A minibinder against the putative acetyltransferase YvbK

The target is YvbK, a putative N-acetyltransferase from Planctomycetota; the chain used here may be one domain of it. The binder is a helical protein of 93 residues.

Target sequence: MTITTLMQYTIKLISHTQAPLDLLLEADPSVEKINAYLPHSHCYAAITSINQICGLYVLTPHSSNTIELMNLAVYPDHQKQGIGTTLLKHAIQTARSRHYHTLTLGTGIFGYQLPFYQSLGFTPTYSIPNYFLNHYSKIIYESGKQHHHMTCLSYSLE

Starting binder: MSKKVREQLDMMINFIKEFMESGDPEKVAKEFSEELIKYMEENDVTKEQAIEAIDEVEKRLREAGLNKNPEVQEALHYIYLAVRFYHYTIKAQ

Modelled complex:
């Protein structure tokens, strides 16, 4: 029997230096990408009653009007308990309360599938070849074309 | 607005037009990204100056009723990627 009320958590703003790297790596396998965006981001953590981080999300602004959800992760021991959904809903509200017009995200990074995001109100808009994503994370010349794409989703906050 | 902001804005607006009209938008995006990064590096553009240019692009797209057009959103994302790469990876070292 699981007593979920005893495992309550609160979502709080944290410093990017408090975000556990092993948790960030659950959603994004690239330390290089994490190190690039994390210092420029708003980080929120789900923190249990015994002061343990069980999940987090990372929002990184593109502009004054557009913000991206770069990372959303829950530790394996806490998964499948609705924490990820609660974090995503909190991220939408955070972007709205911070007066952004649009919240964006790319699929395939956070372990969630396209129908999950659509059920919360995200809509697919376009796809970006992964070589553009990898190219801009460091200076790498690519010689071949690959069929790897990231589907980009948006949520209008207006 | 400053010269650096105006020149970036002009580059971004021209890019969006070329991207939407091109038979090879991926090539246009690659060439633009390289040009913008070179411009920002050569002129010591700050993150704030780059964001100011992007904000003006977003404003003009909204005023023209283009801000929800998927091709425009895609072009705008390539702008975001170039600015992020320069300021968060290249310059931040």
């Amino acid at each position: 029997m699981t007593i979920t009320t005893l495992m309550q958590y609160t979502i709080k703003l944290i410093s990017h230096t408090q975000a556990p790297l092993d948790l960030l790596l659950e959603a994004d396998p690239s330390v290089e990408k994490i190190n690039a965006y994390l210092p420029h981001s708003h980080c929120y953590a789900a923190i249990t009653s015994i002061n343990q981080i069980c999940g987090l999300y990372v929002l990184t602004p593109h502009s004054s009007n557009t913000i991206e959800l770069m990372n959303l992760a829950v530790y394996p021991d806490h998964q499948k308990q609705g924490i990820g959904t609660t974090l995503l809903k909190h991220a939408i509200q955070t972007a709205r309360s911070r007066h952004y017009h649009t919240l964006t995200l790319g699929t395939g990074i956070f372990g969630y599938q396209l129908p999950f995001y659509q059920s919360l109100g995200f809509t697919p808009t376009y796809s970006i070849p992964n070589y553009f994503l990898n190219h801009y994370s460091k200076i790498i010349y690519e010689s071949g074309k690959q069929h790897h794409h990231m589907t980009c989703l948006s949520y209008s906050l207006e | 607005m400053s010269k650096k902001v105006r020149e970036q804005l002009d580059m971004m607006i021209n890019f969006i037009k070329e991207f939407m009209e091109s038979g090879d938008p991926e090539k246009v995006a690659k060439e633009f990204s390289e040009e913008l990064i070179k411009y920002m590096e050569e002129n010591d553009v700050t993150k704030e100056q780059a964001i100011e240019a992007i904000d003006e692009v977003e404003k003009r797209l909204r005023e023209a009723g283009l801000n929800k057009n998927p091709e425009v959103q895609e072009a705008l994302h390539y702008i975001y990627l170039a600015v992020r790469f320069y300021h968060y990876t290249i310059k931040a070292q």

The target's site spans strand residues, including T66, E68, Y126, I128 and M150, a polar loop from H62 to N65, and helical patches around A36 and F132. All structures and outcomes described here are computed, and none comes from an experiment. Each variant is compared with the parent, the best design up to that point.

The first variant is E74V+Y80H, both in binder helix 4. E74 rests against target Y126, while Y80 lies on target H62 and T66 and hydrogen-bonds to the latter. The variant ranks far worse, and no reliable bound structure emerges. Histidine may be too short to replace the tyrosine, and valine favors helices less than glutamate does, but the two effects cannot be separated.

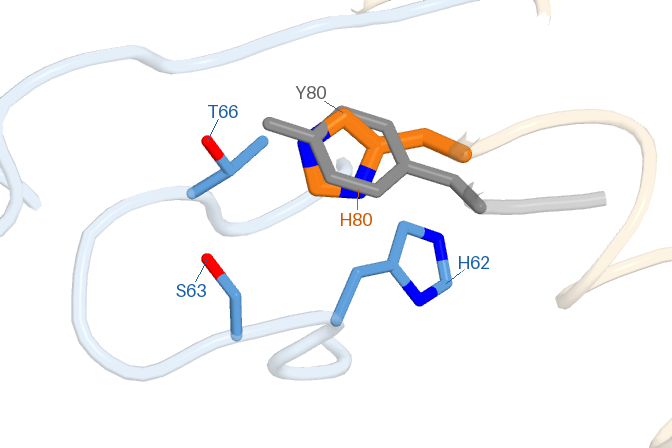
Y80H beside target H62, S63 and T66, with the old side chain in gray, the new one in orange and target residues in blue. Dashes in these pictures mark polar contacts in a single prediction; the text goes by what most predictions agree on, which may be fewer bonds.

In K47L+E74Q, the binder gives up a lysine that grazes target H40 and the glutamate on target Y126. The modelled interaction gets stronger, and this variant becomes the parent. L47 makes no lasting contact, whereas Q74 stays on Y126 and adds a hydrogen bond to the backbone of target S127. An amide can donate a hydrogen bond where a carboxylate cannot, a plausible source of the gain, although K47L may contribute.

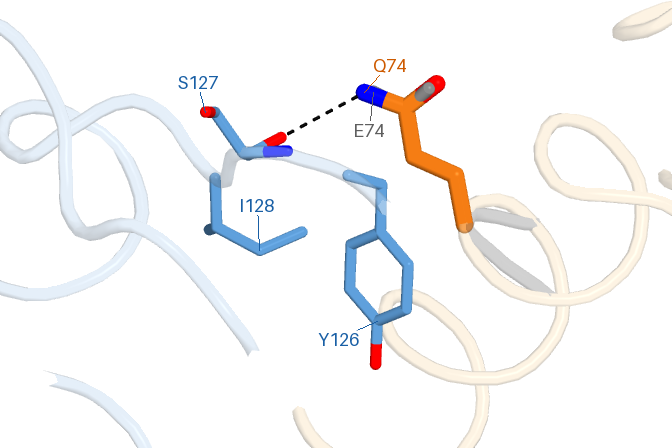
E74Q with target Y126, S127 and I128.

E58Y+Q74T alters that glutamine along with E58, which hydrogen-bonds from binder helix 3 to target S63, N65 and T66. It comes out far behind in the prediction, without a trustworthy pose. A bulky ring probably cannot reproduce the carboxylate's network, and threonine may not reach the target backbone.

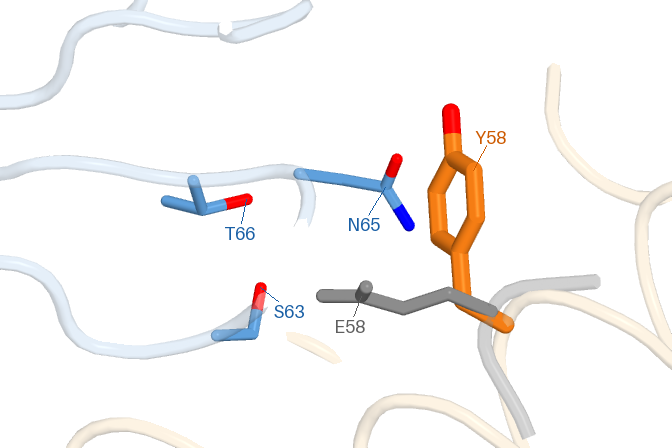
E58Y with target S63, N65 and T66.

P70R+F85M replaces a proline that brushes target T125 and Y126 and a phenylalanine lying against target Y136. The ranking is essentially unchanged, so the parent stays. R70 contacts T125 and hydrogen-bonds to its backbone, M85 only skims target H135, and binder E26 gains a hydrogen bond to target Y131. Gains and losses may cancel, or neither position may matter much.

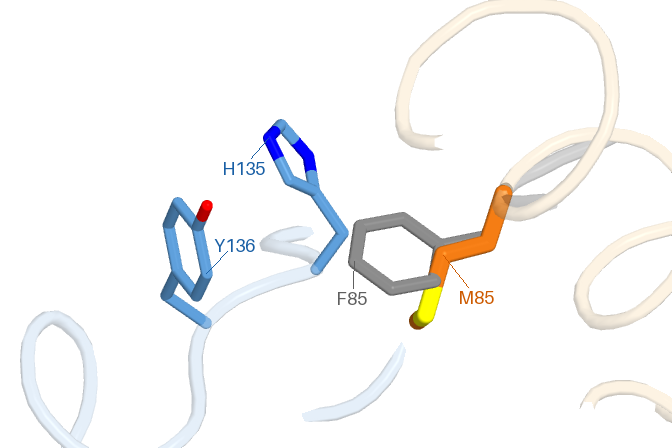
F85M with target H135 and Y136.

D55E+L81Y enlarges two binder residues: D55, which hydrogen-bonds to the side chain and backbone of target S64, and L81, which sits against target F132 and L133. The modelled interaction gets much weaker. E55 keeps the bonds to S64, and Y81 bonds to target E68 while touching I128 and L133, but binder R84 loses its hydrogen bond to target H62. The larger side chains may disturb their neighbors, though the contacts do not account for so large a drop.

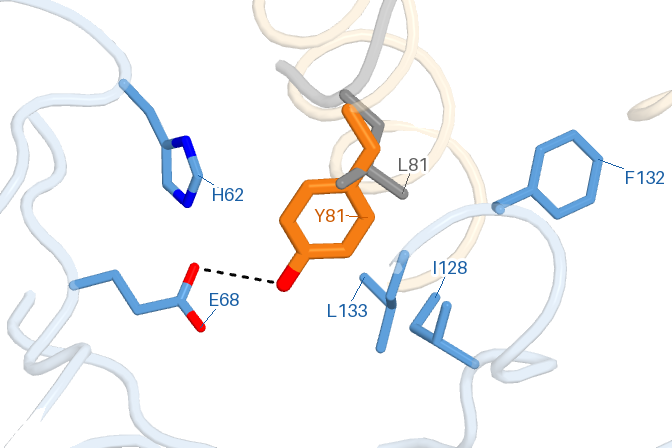
L81Y with target H62, E68, I128, F132 and L133.

Next comes Q73M+H77Y. Binder Q73 leans on target Y126, and H77 hydrogen-bonds to that tyrosine while contacting both it and target I128. The pair is expected to enhance affinity and is carried forward. M73 covers target T125 as well as Y126. Y77 keeps contact with Y126 and I128, extends to target M150 and E68, and hydrogen-bonds to E68. Binder A29 and K30 also settle against target F132, and R84 against target M70. Tyrosine seems to suit this spot by covering nonpolar surface while offering a hydroxyl to an acid, but its share of the gain is not isolated.

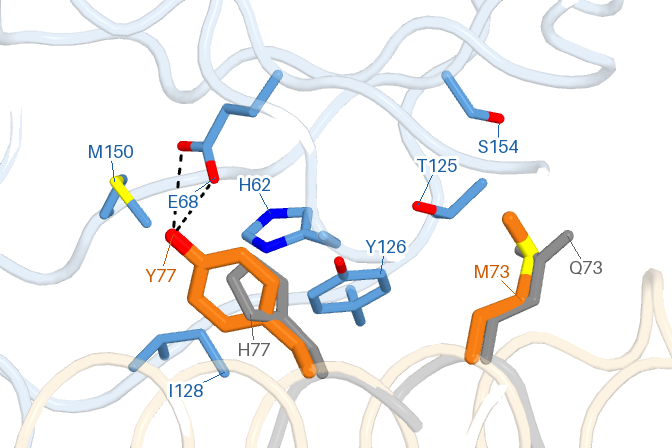
H77Y and Q73M amid target E68, T125, Y126, I128 and M150.

K30Y+E58Y puts tyrosines in place of binder K30, which lies on target F132, and the hydrogen-bonding E58. This variant ranks far lower and has no dependable placement on the target. E58Y has now accompanied that result with different partners, which suggests the glutamate matters and leaves K30Y hard to judge.

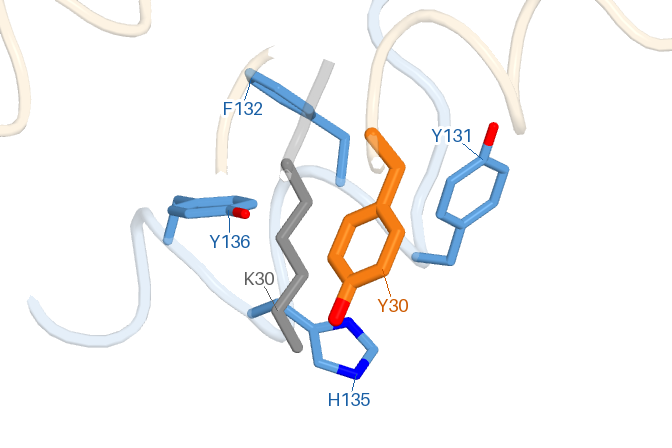
K30Y with target Y131, F132, H135 and Y136.

P70H+Y77H changes the proline, now resting on target T125, and returns the tyrosine spanning target E68, Y126, I128 and M150 to histidine. The prediction puts it far behind, and its binding mode is uncertain. Losing the tyrosine's reach is a likely cost. Yet earlier parents bind in the model with H77, so P70H or the combination probably contributes.

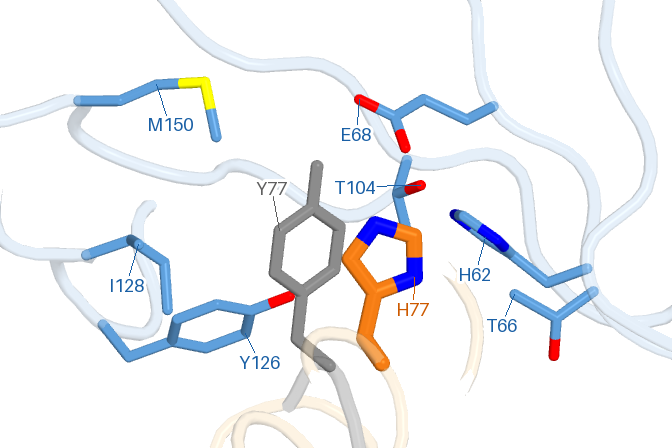
Y77H, laid onto the earlier design's pose, with target E68, Y126, I128 and M150.

In S33Y+Y88Q, binder S33 has only glancing contact with target F132 and Y136, while Y88 lies against target A36, H40 and T60. The variant ranks lower. Y33 merely grazes F132 despite its size, Q88 keeps A36 and H40 but loses T60, and binder I51 leaves target S63. Reduced packing may explain the decline.

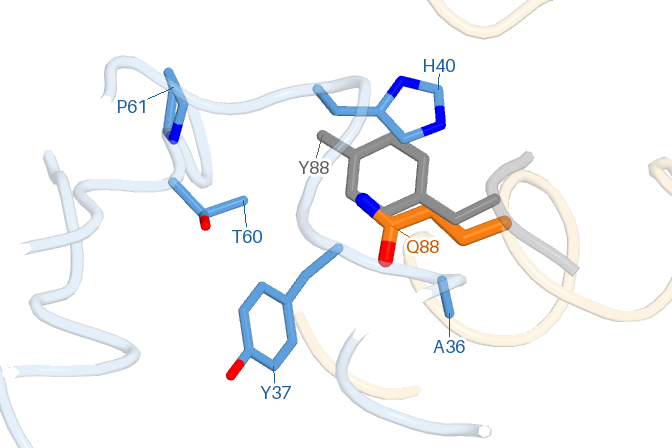
Y88Q with target A36, Y37, H40 and T60.

K30A+Y80L shortens the binder residues that meet target F132 and the H62 and T66 pair, respectively. These changes are expected to reduce affinity sharply. A30 hardly reaches F132, and L80 keeps H62 but loses both packing and hydrogen bonding with T66. Binder R84 also trades its packing on target M70 for H62. Leucine has no hydroxyl and less reach than tyrosine, which plausibly matters alongside the loss at position 30.

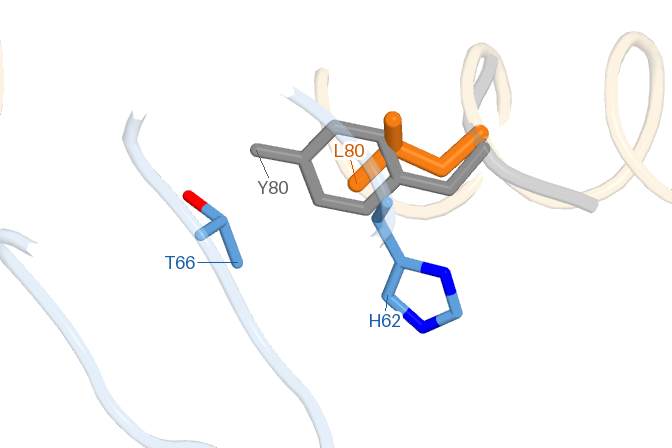
Y80L with target H62 and T66.

I51D+Y77L exchanges the isoleucine against target S63 and the tyrosine bonded to target E68. It ranks much worse, with no convincing model of the complex. Leucine cannot supply that hydrogen bond, and a charge at position 51 may be costly to bury; either could be responsible.

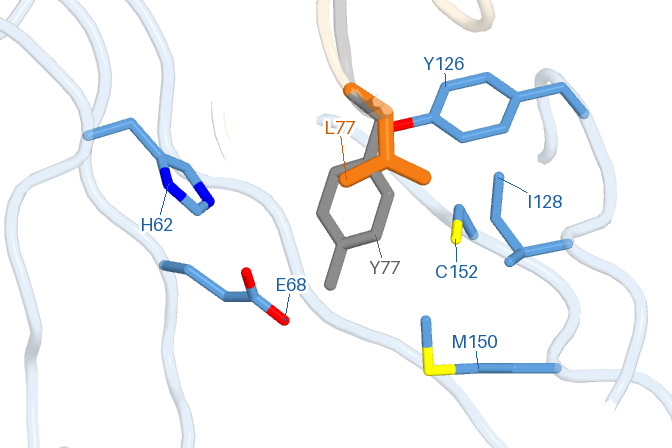
Y77L, laid onto the earlier design's pose, with target E68, Y126, I128 and M150.

D55S+Y77L pairs the same replacement of Y77 with a change to the aspartate that holds target S64. The modelled interaction is far weaker than the parent's. S55 preserves the hydrogen bonds to S64, though not the packing. L77 touches target Y126, I128 and C152 but misses E68 and M150, and binder Q74 loses its bond to the target backbone. These losses point toward position 77, without clearing D55S.

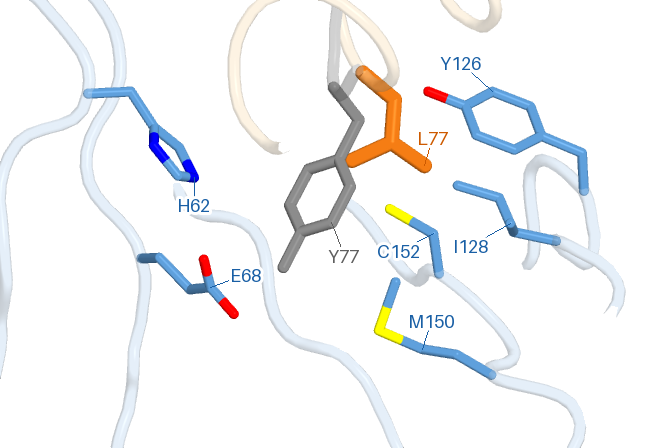
Y77L with target E68, Y126, I128, M150 and C152.

M73I+Y80T introduces beta-branched residues where binder M73 covers target T125 and Y126 and Y80 engages target H62 and T66. The variant comes out far behind in the prediction. I73 retains only Y126 and T80 only H62, while binder K30, I51 and R84 also lose packing contacts. Like leucine, threonine at position 80 fails to engage T66, suggesting that a hydroxyl is of little use without the length to deliver it.

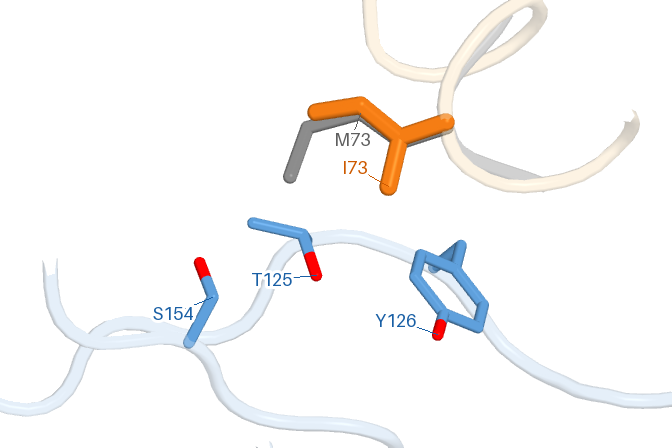
M73I with target T125, Y126 and S154.

L81F+R84Y installs aromatic rings at binder L81, now only lightly touching target I128 and F132, and R84, which forms a salt bridge with target E68, bonds to H62 and rests on M70. It ranks far lower, and the model cannot dock it with confidence. Removing the charge partner of E68 is a likely penalty. Crowding at position 81 may add to it, as with the earlier tyrosine there.

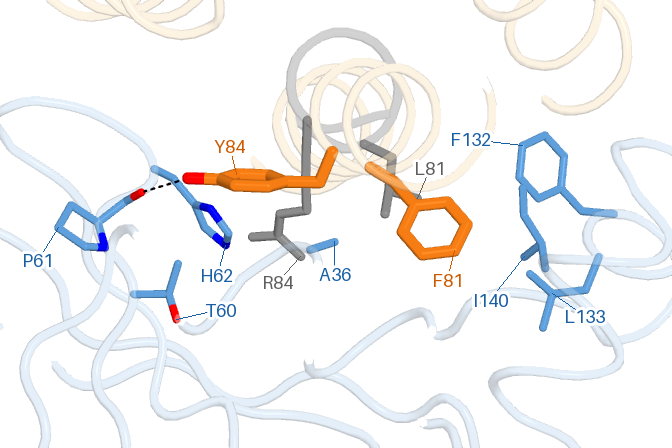
R84Y and L81F near target A36, T60, H62, F132 and L133.

S22A+P25R changes a loop residue and a proline in binder helix 2, neither in regular contact with the target. The variant ranks higher and becomes the parent. A22 and R25 make no persistent contact either, so the interface does not explain the gain. An effect on the binder's own fold is possible.

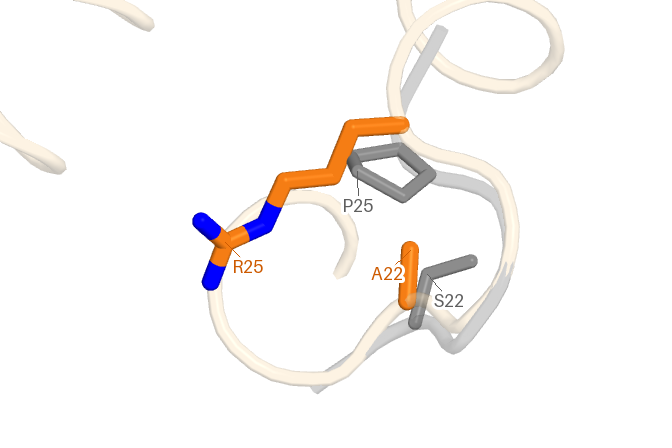
S22A and P25R, with no target residue close enough to be drawn.

This design is the best overall. It carries S22A+P25R+K47L+Q73M+E74Q+H77Y, ranks far above the starting binder, and has a confidently predicted interface.

Final binder: MSKKVREQLDMMINFIKEFMEAGDREKVAKEFSEELIKYMEENDVTLEQAIEAIDEVEKRLREAGLNKNPEVMQALYYIYLAVRFYHYTIKAQ

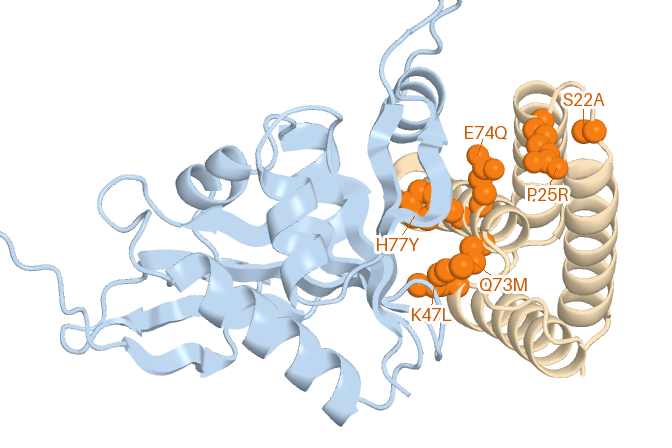
The final complex, with the target in pale blue, the binder in pale orange and side chains that differ from the start as orange spheres.

The predictions favor a binder whose helix 4 combines broad packing with well-placed polar groups, although every change was tested in a pair. Tyrosine at binder position 77 covers target Y126, I128 and M150 and bonds to E68, which also pairs with binder R84. Tyrosine at 80 engages target H62 and T66. Methionine at 73 and glutamine at 74 suit the target's T125 to S127 stretch, and tyrosine at 88 meets target A36 and H40.

On helix 3, the favored designs keep the acidic D55 and E58 for the hydrogen-bonding groups of target S63 to T66, with nonpolar I51 alongside. The predictions argue against smaller residues at binder positions 77 and 80, aromatic rings at 58, 81 and 84, and, less firmly, beta-branched residues at 73 and 74.